# Editing a minibinder against a Phenylobacterium NUDIX protein

The target is a NUDIX domain-containing protein from Phenylobacterium.

Target sequence: MRERLTARVLLFDPQGRLLLVRGRATPDAELSFWFTVGGGVDPGETLEAGALREVAEETGFTAVELGPVVWERASVFTLADGETVILKESYFVARCPGGDPSRAAWEPHEVVLMDDIRWWEIEEIAAAEEMIYPERLRELLPDIVAGRLPATPLEISVEV

Starting binder: MKKELKKFLEKVKNPKTLENIMAYAVWSAYLFGIDLDKFLKKMEKDKNVRKIFDKYSKEEKEKALKEAKKLVEELIK

The predicted pose of the binder on its target:
Amino acid sequence: MRERLTARVLLFDPQGRLLLVRGRATPDAELSFWFTVGGGVDPGETLEAGALREVAEETGFTAVELGPVVWERASVFTLADGETVILKESYFVARCPGGDPSRAAWEPHEVVLMDDIRWWEIEEIAAAEEMIYPERLRELLPDIVAGRLPATPLEISVEV
Amino acid sequence: MKKELKKFLEKVKNPKTLENIMAYAVWSAYLFGIDLDKFLKKMEKDKNVRKIFDKYSKEEKEKALKEAKKLVEELIK
Repeated sequence: MRERLTARVLLFDPQGRLLLVRGRATPDAELSFWFTVGGGVDPGETLEAGALREVAEETGFTAVELGPVVWERASVFTLADGETVILKESYFVARCPGGDPSRAAWEPHEVVLMDDIRWWEIEEIAAAEEMIYPERLRELLPDIVAGRLPATPLEISVEV
Repeated sequence: MKKELKKFLEKVKNPKTLENIMAYAVWSAYLFGIDLDKFLKKMEKDKNVRKIFDKYSKEEKEKALKEAKKLVEELIK
């Protein structure tokens, strides 16, 4: 059984806005989805180091105050031969000074698949009709914004 | 994610073919932990994706999906 470890970051600016990235199903699709910054943790790397590296790579932000892991999410990806990969995500809460995220680390052709990154108001997220991941983000985000963090990371995996 | 995305983009160039659309869908499901069957259902309703999908039989789409899974398997080894 193979596992893929991913560090995700609920990154907030001083106004309490959350940073999200938009992906598209294909470059020309109208269908899009929004997700938190983050990515796979490298061999020998801690979750914390991976979180900070991914934020720097995706936004250019390095003045990041990393808080605790608040959510854990697992999902299963089934390969063509029937073998499974367990996708395990850990979600940190974090703060930064804000500003416009830099795409300097993005190659021009890579922006075809990830074509937007911006700050979202919490009310904007609550009202959005777009797909936003993780699935329970809208439900759980108000407690995070209010500073009501869970004592241990919540399991937020969705039923398959 | 930049490293994983780079590997994918080196293998998949033209997004307008059935094979490549399936590859993008499978890759997205892998990267973001999205339920693939639900994601494909949403994609089939997308105006631009549907224009391509409507050209092909169910069997052709299933074959392309299987090949897309094989491609992703190679990328994540």

All structures and binding outcomes described here are computed predictions, and none has been measured.

1. What happens when the starting binder, the first parent, takes K to T at position 3, E to F at position 4 and Y to K at position 24? Predicted affinity decreases, and the parent stays. Binder K3 and E4 give up salt bridges to target D42 and R4. The Y24 ring lies against target T26, P27 and L113, whereas lysine meets only V112 and L113. Any of these losses could matter.

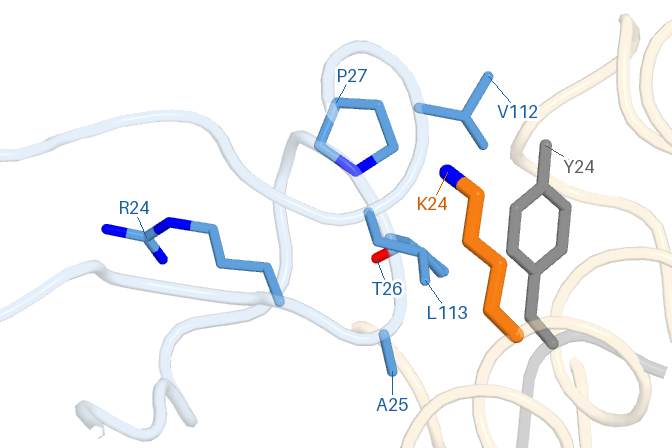
Y to K at position 24, near target T26, P27, V112 and L113, with the old side chain gray, the new one orange and target residues blue. In every panel, a dashed line is a polar contact in that particular model; the description keeps to bonds found in a majority of the models.

2. How does the binder fare with K to Y at position 2, L to M at position 31 and F to L at position 32? The variant scores below the parent and is dropped. Tyrosine loses the lysine's hydrogen bond to the backbone of target A105 and finds no lasting partner. The backbone bond from position 31 moves from target R4 to R8, while binder L32 still meets target F33 and F35.

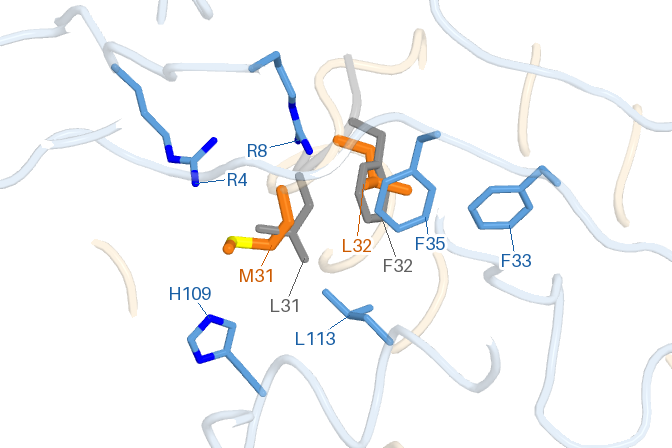
F to L at position 32 and L to M at position 31, with target R4, R8, F33 and F35.

3. What about K to L at position 2 with S to I at position 28? The predicted effect is positive, and this variant becomes the parent. Leucine trades a hydrogen bond for contact with target E58, A105, W106 and M114. In the binder's second helix, isoleucine rests against target A25 and F33, which serine only grazes. Both edits plausibly bury more nonpolar surface, though neither is tested alone.

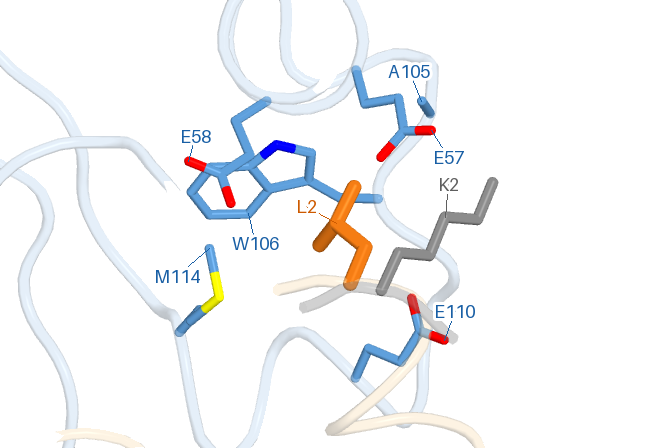
K to L at position 2, with target E58, A105, W106 and M114.

4. Where do F to L at position 32 and E to K at position 67 lead? The variant is superior by the score, and both edits carry forward. Leucine lets go of target R8 but keeps F33 and F35, and the backbones of binder L31 and G33 gain hydrogen bonds to target R8 and S75, respectively. A smaller side chain may let this helix end settle closer. Position 67 has no stable target contact either way, so its share is unclear.

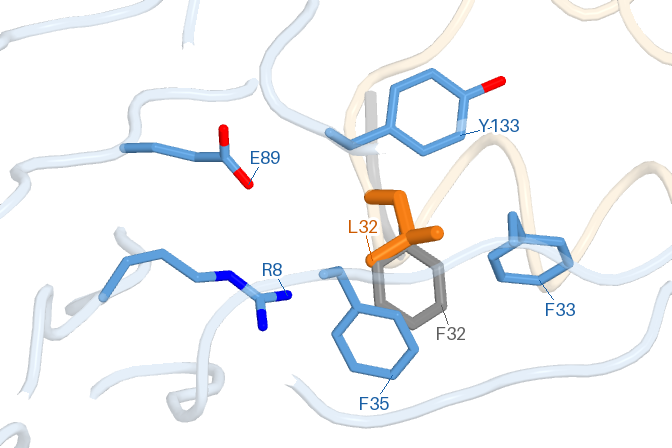
F to L at position 32, with target R8, F33 and F35.

5. What follows from K to N at position 16, W to Y at position 27 and D to E at position 37? Predicted affinity decreases, so the parent is kept. Neutral asparagine cannot replace the salt bridge from binder K16 to target D28. That is the clearest loss, since the other two positions make no consistent target contact, although they could affect the binder's own fold.

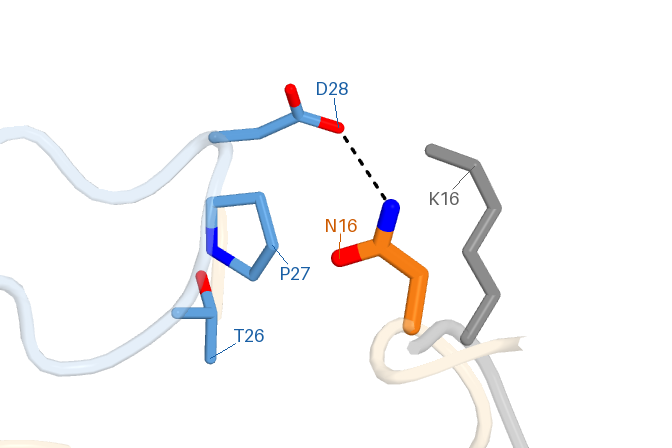
K to N at position 16, with target T26, P27 and D28.

6. How do L to K at position 2, E to D at position 4 and L to M at position 31 play out? The variant scores above the parent and replaces it. The restored lysine forms a salt bridge with target E110, bonds to the backbones of E57 and A105, and lies along E58 and W106. This fit to an acidic site may outweigh what the other edits surrender at target R4: a salt bridge from position 4 and a backbone bond from position 31. With binder M31 and L32 now both accepted, tyrosine looks the likeliest liability in variant 2.

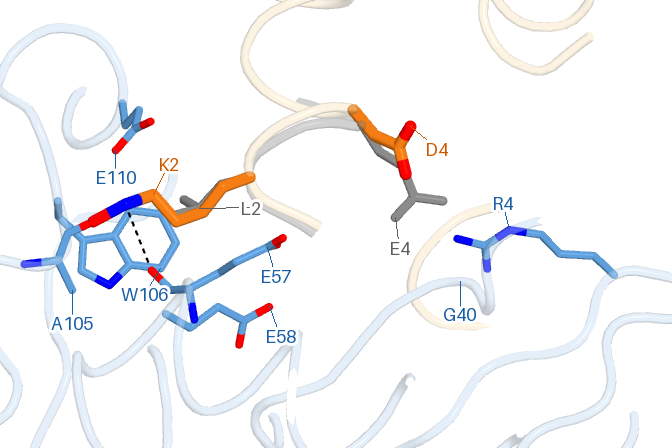
L to K at position 2 and E to D at position 4, with target R4, E57, E58, A105, W106 and E110.

7. What is the effect of P to E at position 15, Y to E at position 30 and K to R at position 42? The predicted effect is strongly negative, and the parent stands. Binder Y30 covers target R4, F77 and L87; glutamate abandons that patch and sits near the like charge of target E89. Binder E15 moves from target P27 and D28 to A29 through L31, and R42 loses target M131. The whole binder docks differently, making blame hard to assign.

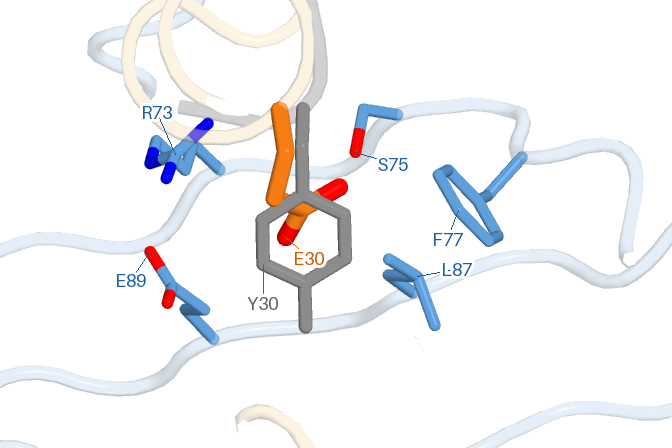
Y to E at position 30, with the old binder laid onto the new pose beside target R73, F77, L87 and E89.

8. And K to F at position 2 with P to Y at position 15? This variant scores far below the parent and is discarded. Phenylalanine reaches target E58, W106 and E110 but cannot supply lysine's salt bridge or hydrogen bonds. Tyrosine loses proline's contact with target P27 and D28, and the neighboring binder K16 loses its salt bridge, suggesting that proline helps shape this loop.

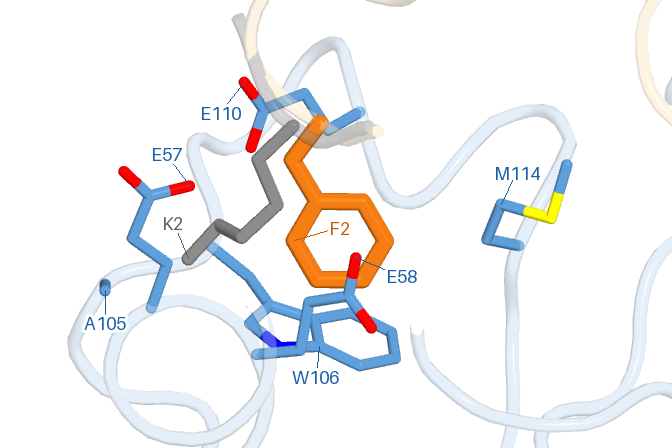
K to F at position 2, with target E58, W106 and E110.

9. What comes of L to M at position 5 and K to E at position 16? Predicted affinity decreases sharply, and neither edit is kept. Leucine spans target E110, L113 and M114, while methionine retains only M114. At position 16, a salt bridge with target D28 becomes a meeting of two negative charges. Together with variant 5, this suggests a preference for positive charge there.

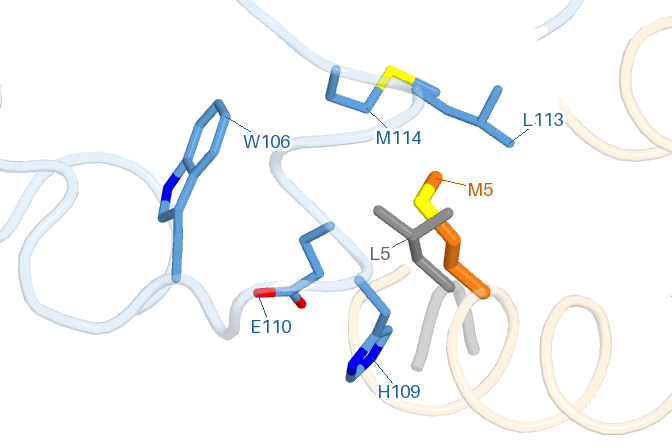
L to M at position 5, with target E110, L113 and M114.

10. How does the binder respond to Y to S at position 24, G to S at position 33 and K to R at position 42? It is far inferior by the score, so the parent remains. Serine is too small to cover target T26, P27 and L113 as Y24 does. Binder S33 gains contact with target L87 and E89 but loses glycine's backbone bond to S75. Arginine preserves the contact with target M131, making the serines the likelier causes.

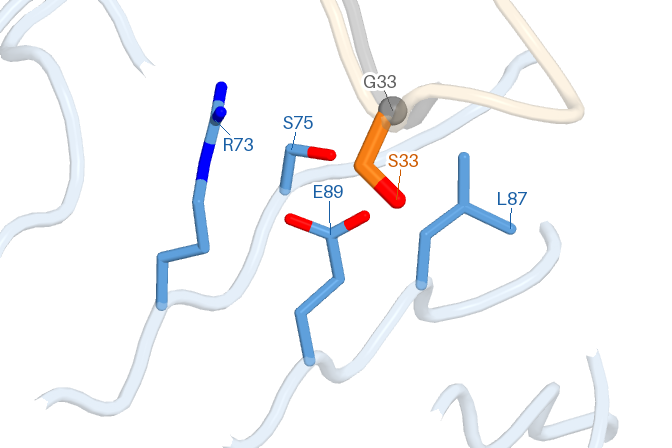
G to S at position 33, with target R73, S75, L87 and E89.

11. What do L to Y at position 32 and D to E at position 46 bring? The predicted effect is large and negative, and both are dropped. Local contacts explain little: tyrosine keeps leucine's partners and adds target R8 and M114, while glutamate holds the same target loop as aspartate. Elsewhere, binder P15 and K16 lose target D28, and binder I21 loses target T26, so the larger side chains may disturb the wider fit.

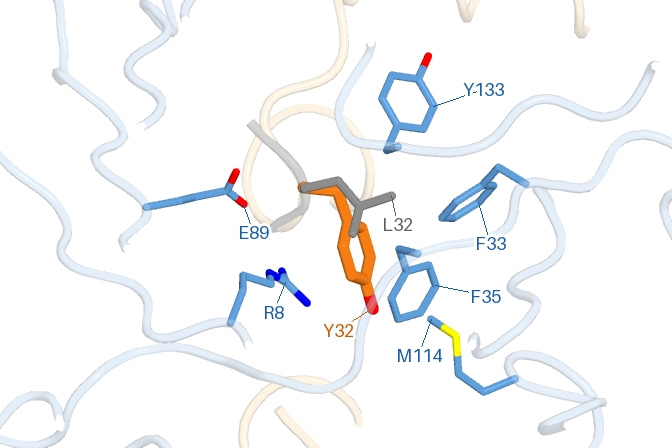
L to Y at position 32, with target R8, F33, F35 and M114.

12. What if the edits are D to N at position 46 and K to R at position 69? The variant scores far below the parent, which is retained. Binder D46 nestles against target A29, E30 and L31 and bonds to the backbones of the last two. Asparagine keeps only a contact with L31, perhaps because a carboxylate better accepts bonds from backbone NH groups. Arginine also loses lysine's bond to the backbone of target T78 and its contact with A80.

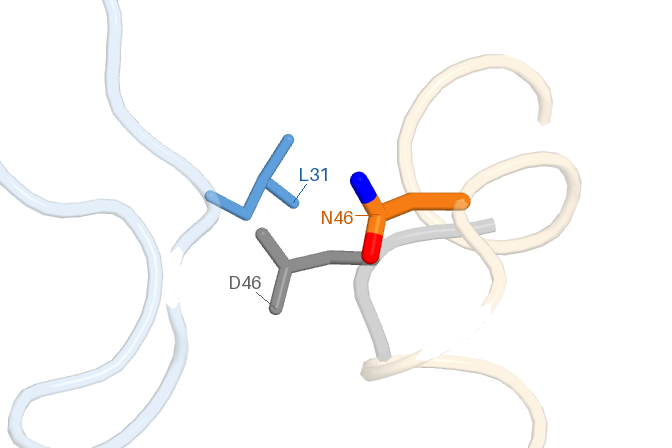
D to N at position 46, with the old binder laid onto the new pose beside target L31.

13. How does a variant with I to V at position 28, K to Y at position 66 and E to D at position 73 compare? It is inferior by the score and is set aside. Valine, one carbon smaller, keeps target F33 but no longer reaches A25. Position 66 only brushes target A80 in either form, and binder D73 preserves the contacts with target L79 and A80. Position 28 is thus a reasonable suspect, though contacts also shift along the binder's first helix.

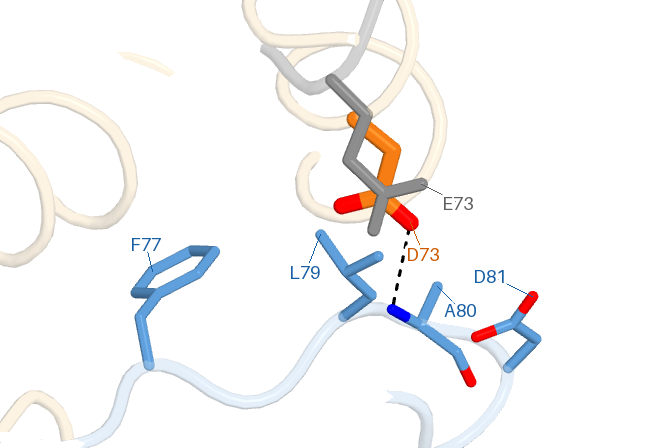
E to D at position 73, with target F77, L79, A80 and D81.

14. What results from L to F at position 9, I to V at position 28 and L to I at position 32? Predicted affinity decreases greatly, leaving the parent in place. Phenylalanine gains contact with target H109 and L113, while valine swaps target A25 for L113. Binder I32 keeps target F35 but exchanges F33 for Y133. Side-chain shape appears to matter here, since all three positions stay hydrophobic.

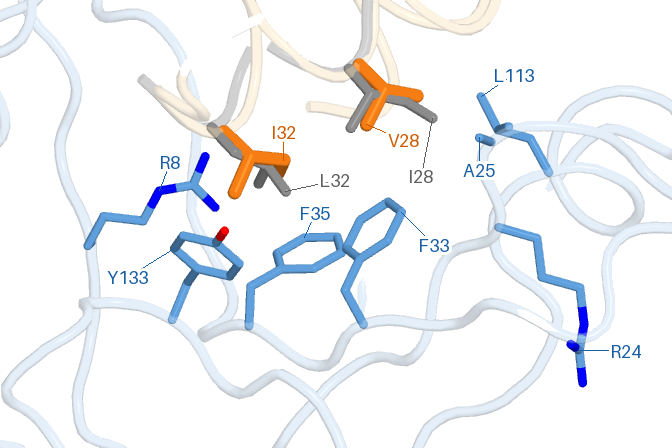
L to I at position 32 and I to V at position 28, with target A25, F33, F35, L113 and Y133.

15. Where do G to D at position 33 and I to H at position 34 take the design? It scores far below the parent and goes no further. Aspartate gains a salt bridge with target R4 and a hydrogen bond to T6, but also approaches the negative E89. Histidine keeps the contact with target Y133. The binder shifts, and its M1 and K2 lose bonds to target E54 and E57, so the local gains may come at a cost elsewhere.

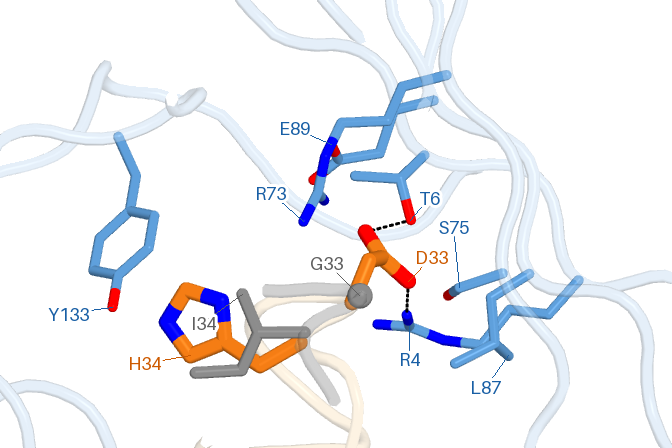
G to D at position 33 and I to H at position 34, with target R4, T6, E89 and Y133.

16. What about L to F at position 9 paired with K to G at position 69? The predicted effect is strongly negative, and the parent is unchanged. Phenylalanine gains contact with target H109, but glycine has no side chain to bond with the backbone of target T78 and scarcely reaches A80. Glycine may also loosen the binder's last helix. Since F9 appears in variant 14 too, it cannot be cleared.

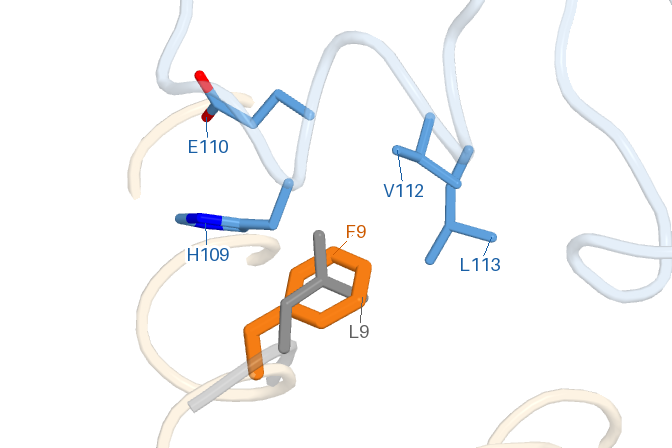
L to F at position 9, with target H109, E110, V112 and L113.

17. How do D to F at position 46 and K to R at position 69 turn out? The variant is far inferior by the score and is not kept. Phenylalanine touches target E30 and L31, but its ring cannot replace aspartate's hydrogen bonds to their backbones. Arginine here retains target T78 and A80, which points toward position 46 as a weakness shared with variant 12. Binder K2 also loses contacts in both variants.

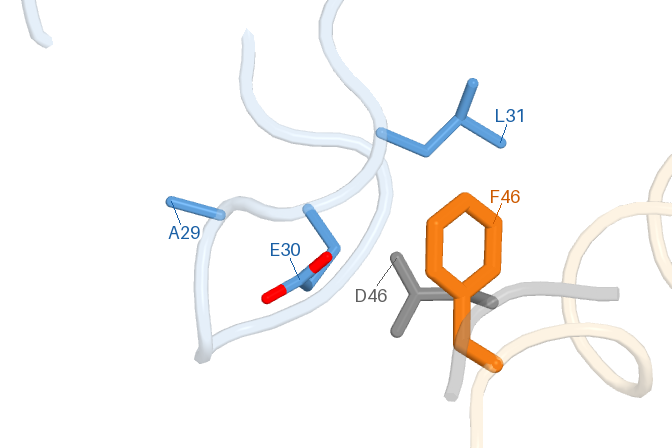
D to F at position 46, with target A29, E30 and L31.

18. What happens with I to V at position 28, K to L at position 47 and E to D at position 73? Predicted affinity decreases, and the parent holds. Leucine removes the salt bridge from binder K47 to target E30, valine again loses target A25, and aspartate keeps glutamate's partners. Variant 13 shares two of these edits and fares similarly, so the salt bridge's own worth remains uncertain.

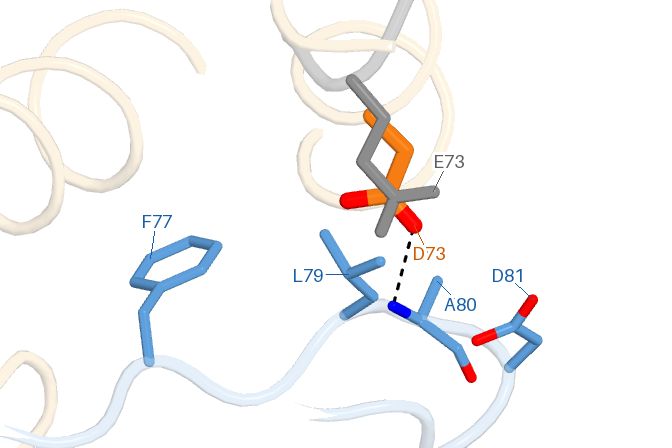
E to D at position 73, with target F77, L79, A80 and D81.

The best design overall is variant 6, which scores far above the start and has a confidently predicted interface. It carries E to D at position 4, S to I at position 28, L to M at position 31, F to L at position 32 and E to K at position 67.

Final binder: MKKDLKKFLEKVKNPKTLENIMAYAVWIAYMLGIDLDKFLKKMEKDKNVRKIFDKYSKEEKEKALKKAKKLVEELIK

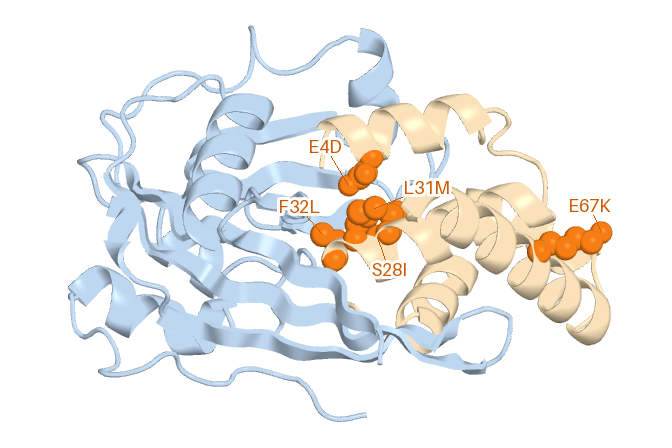
The whole final complex, with the target pale blue, the binder pale orange and side chains that differ from the start as orange spheres.

Because every variant combines edits, what this target wants at any one position is an inference. At the center of the interface, the predictions favor hydrophobic side chains of particular shapes: binder I28 against target A25 and F33, and binder L32 against target F33 and F35. They favor glycine at position 33, where the backbone of binder residues 31 to 33 bonds to target R8, R73 and S75. Aromatic rings suit position 24, over target T26, P27 and L113, and position 30, over target R4, F77 and L87.

Around that center, the predictions favor lysine at position 2 for the acidic site near target E110, with binder L5 alongside. Binder P15 and K16 suit target P27 and D28, binder D46 suits the backbone of target E30 and L31, and binder K69 suits the backbone of target T78.

The predictions disfavor acidic side chains near target D28 or E89, aromatic rings at binder position 2, smaller residues at positions 24 and 28, and replacements for binder D46. Even conservative swaps and added contacts can accompany lower predicted affinity, so each edit is best judged by how it leaves the whole interface.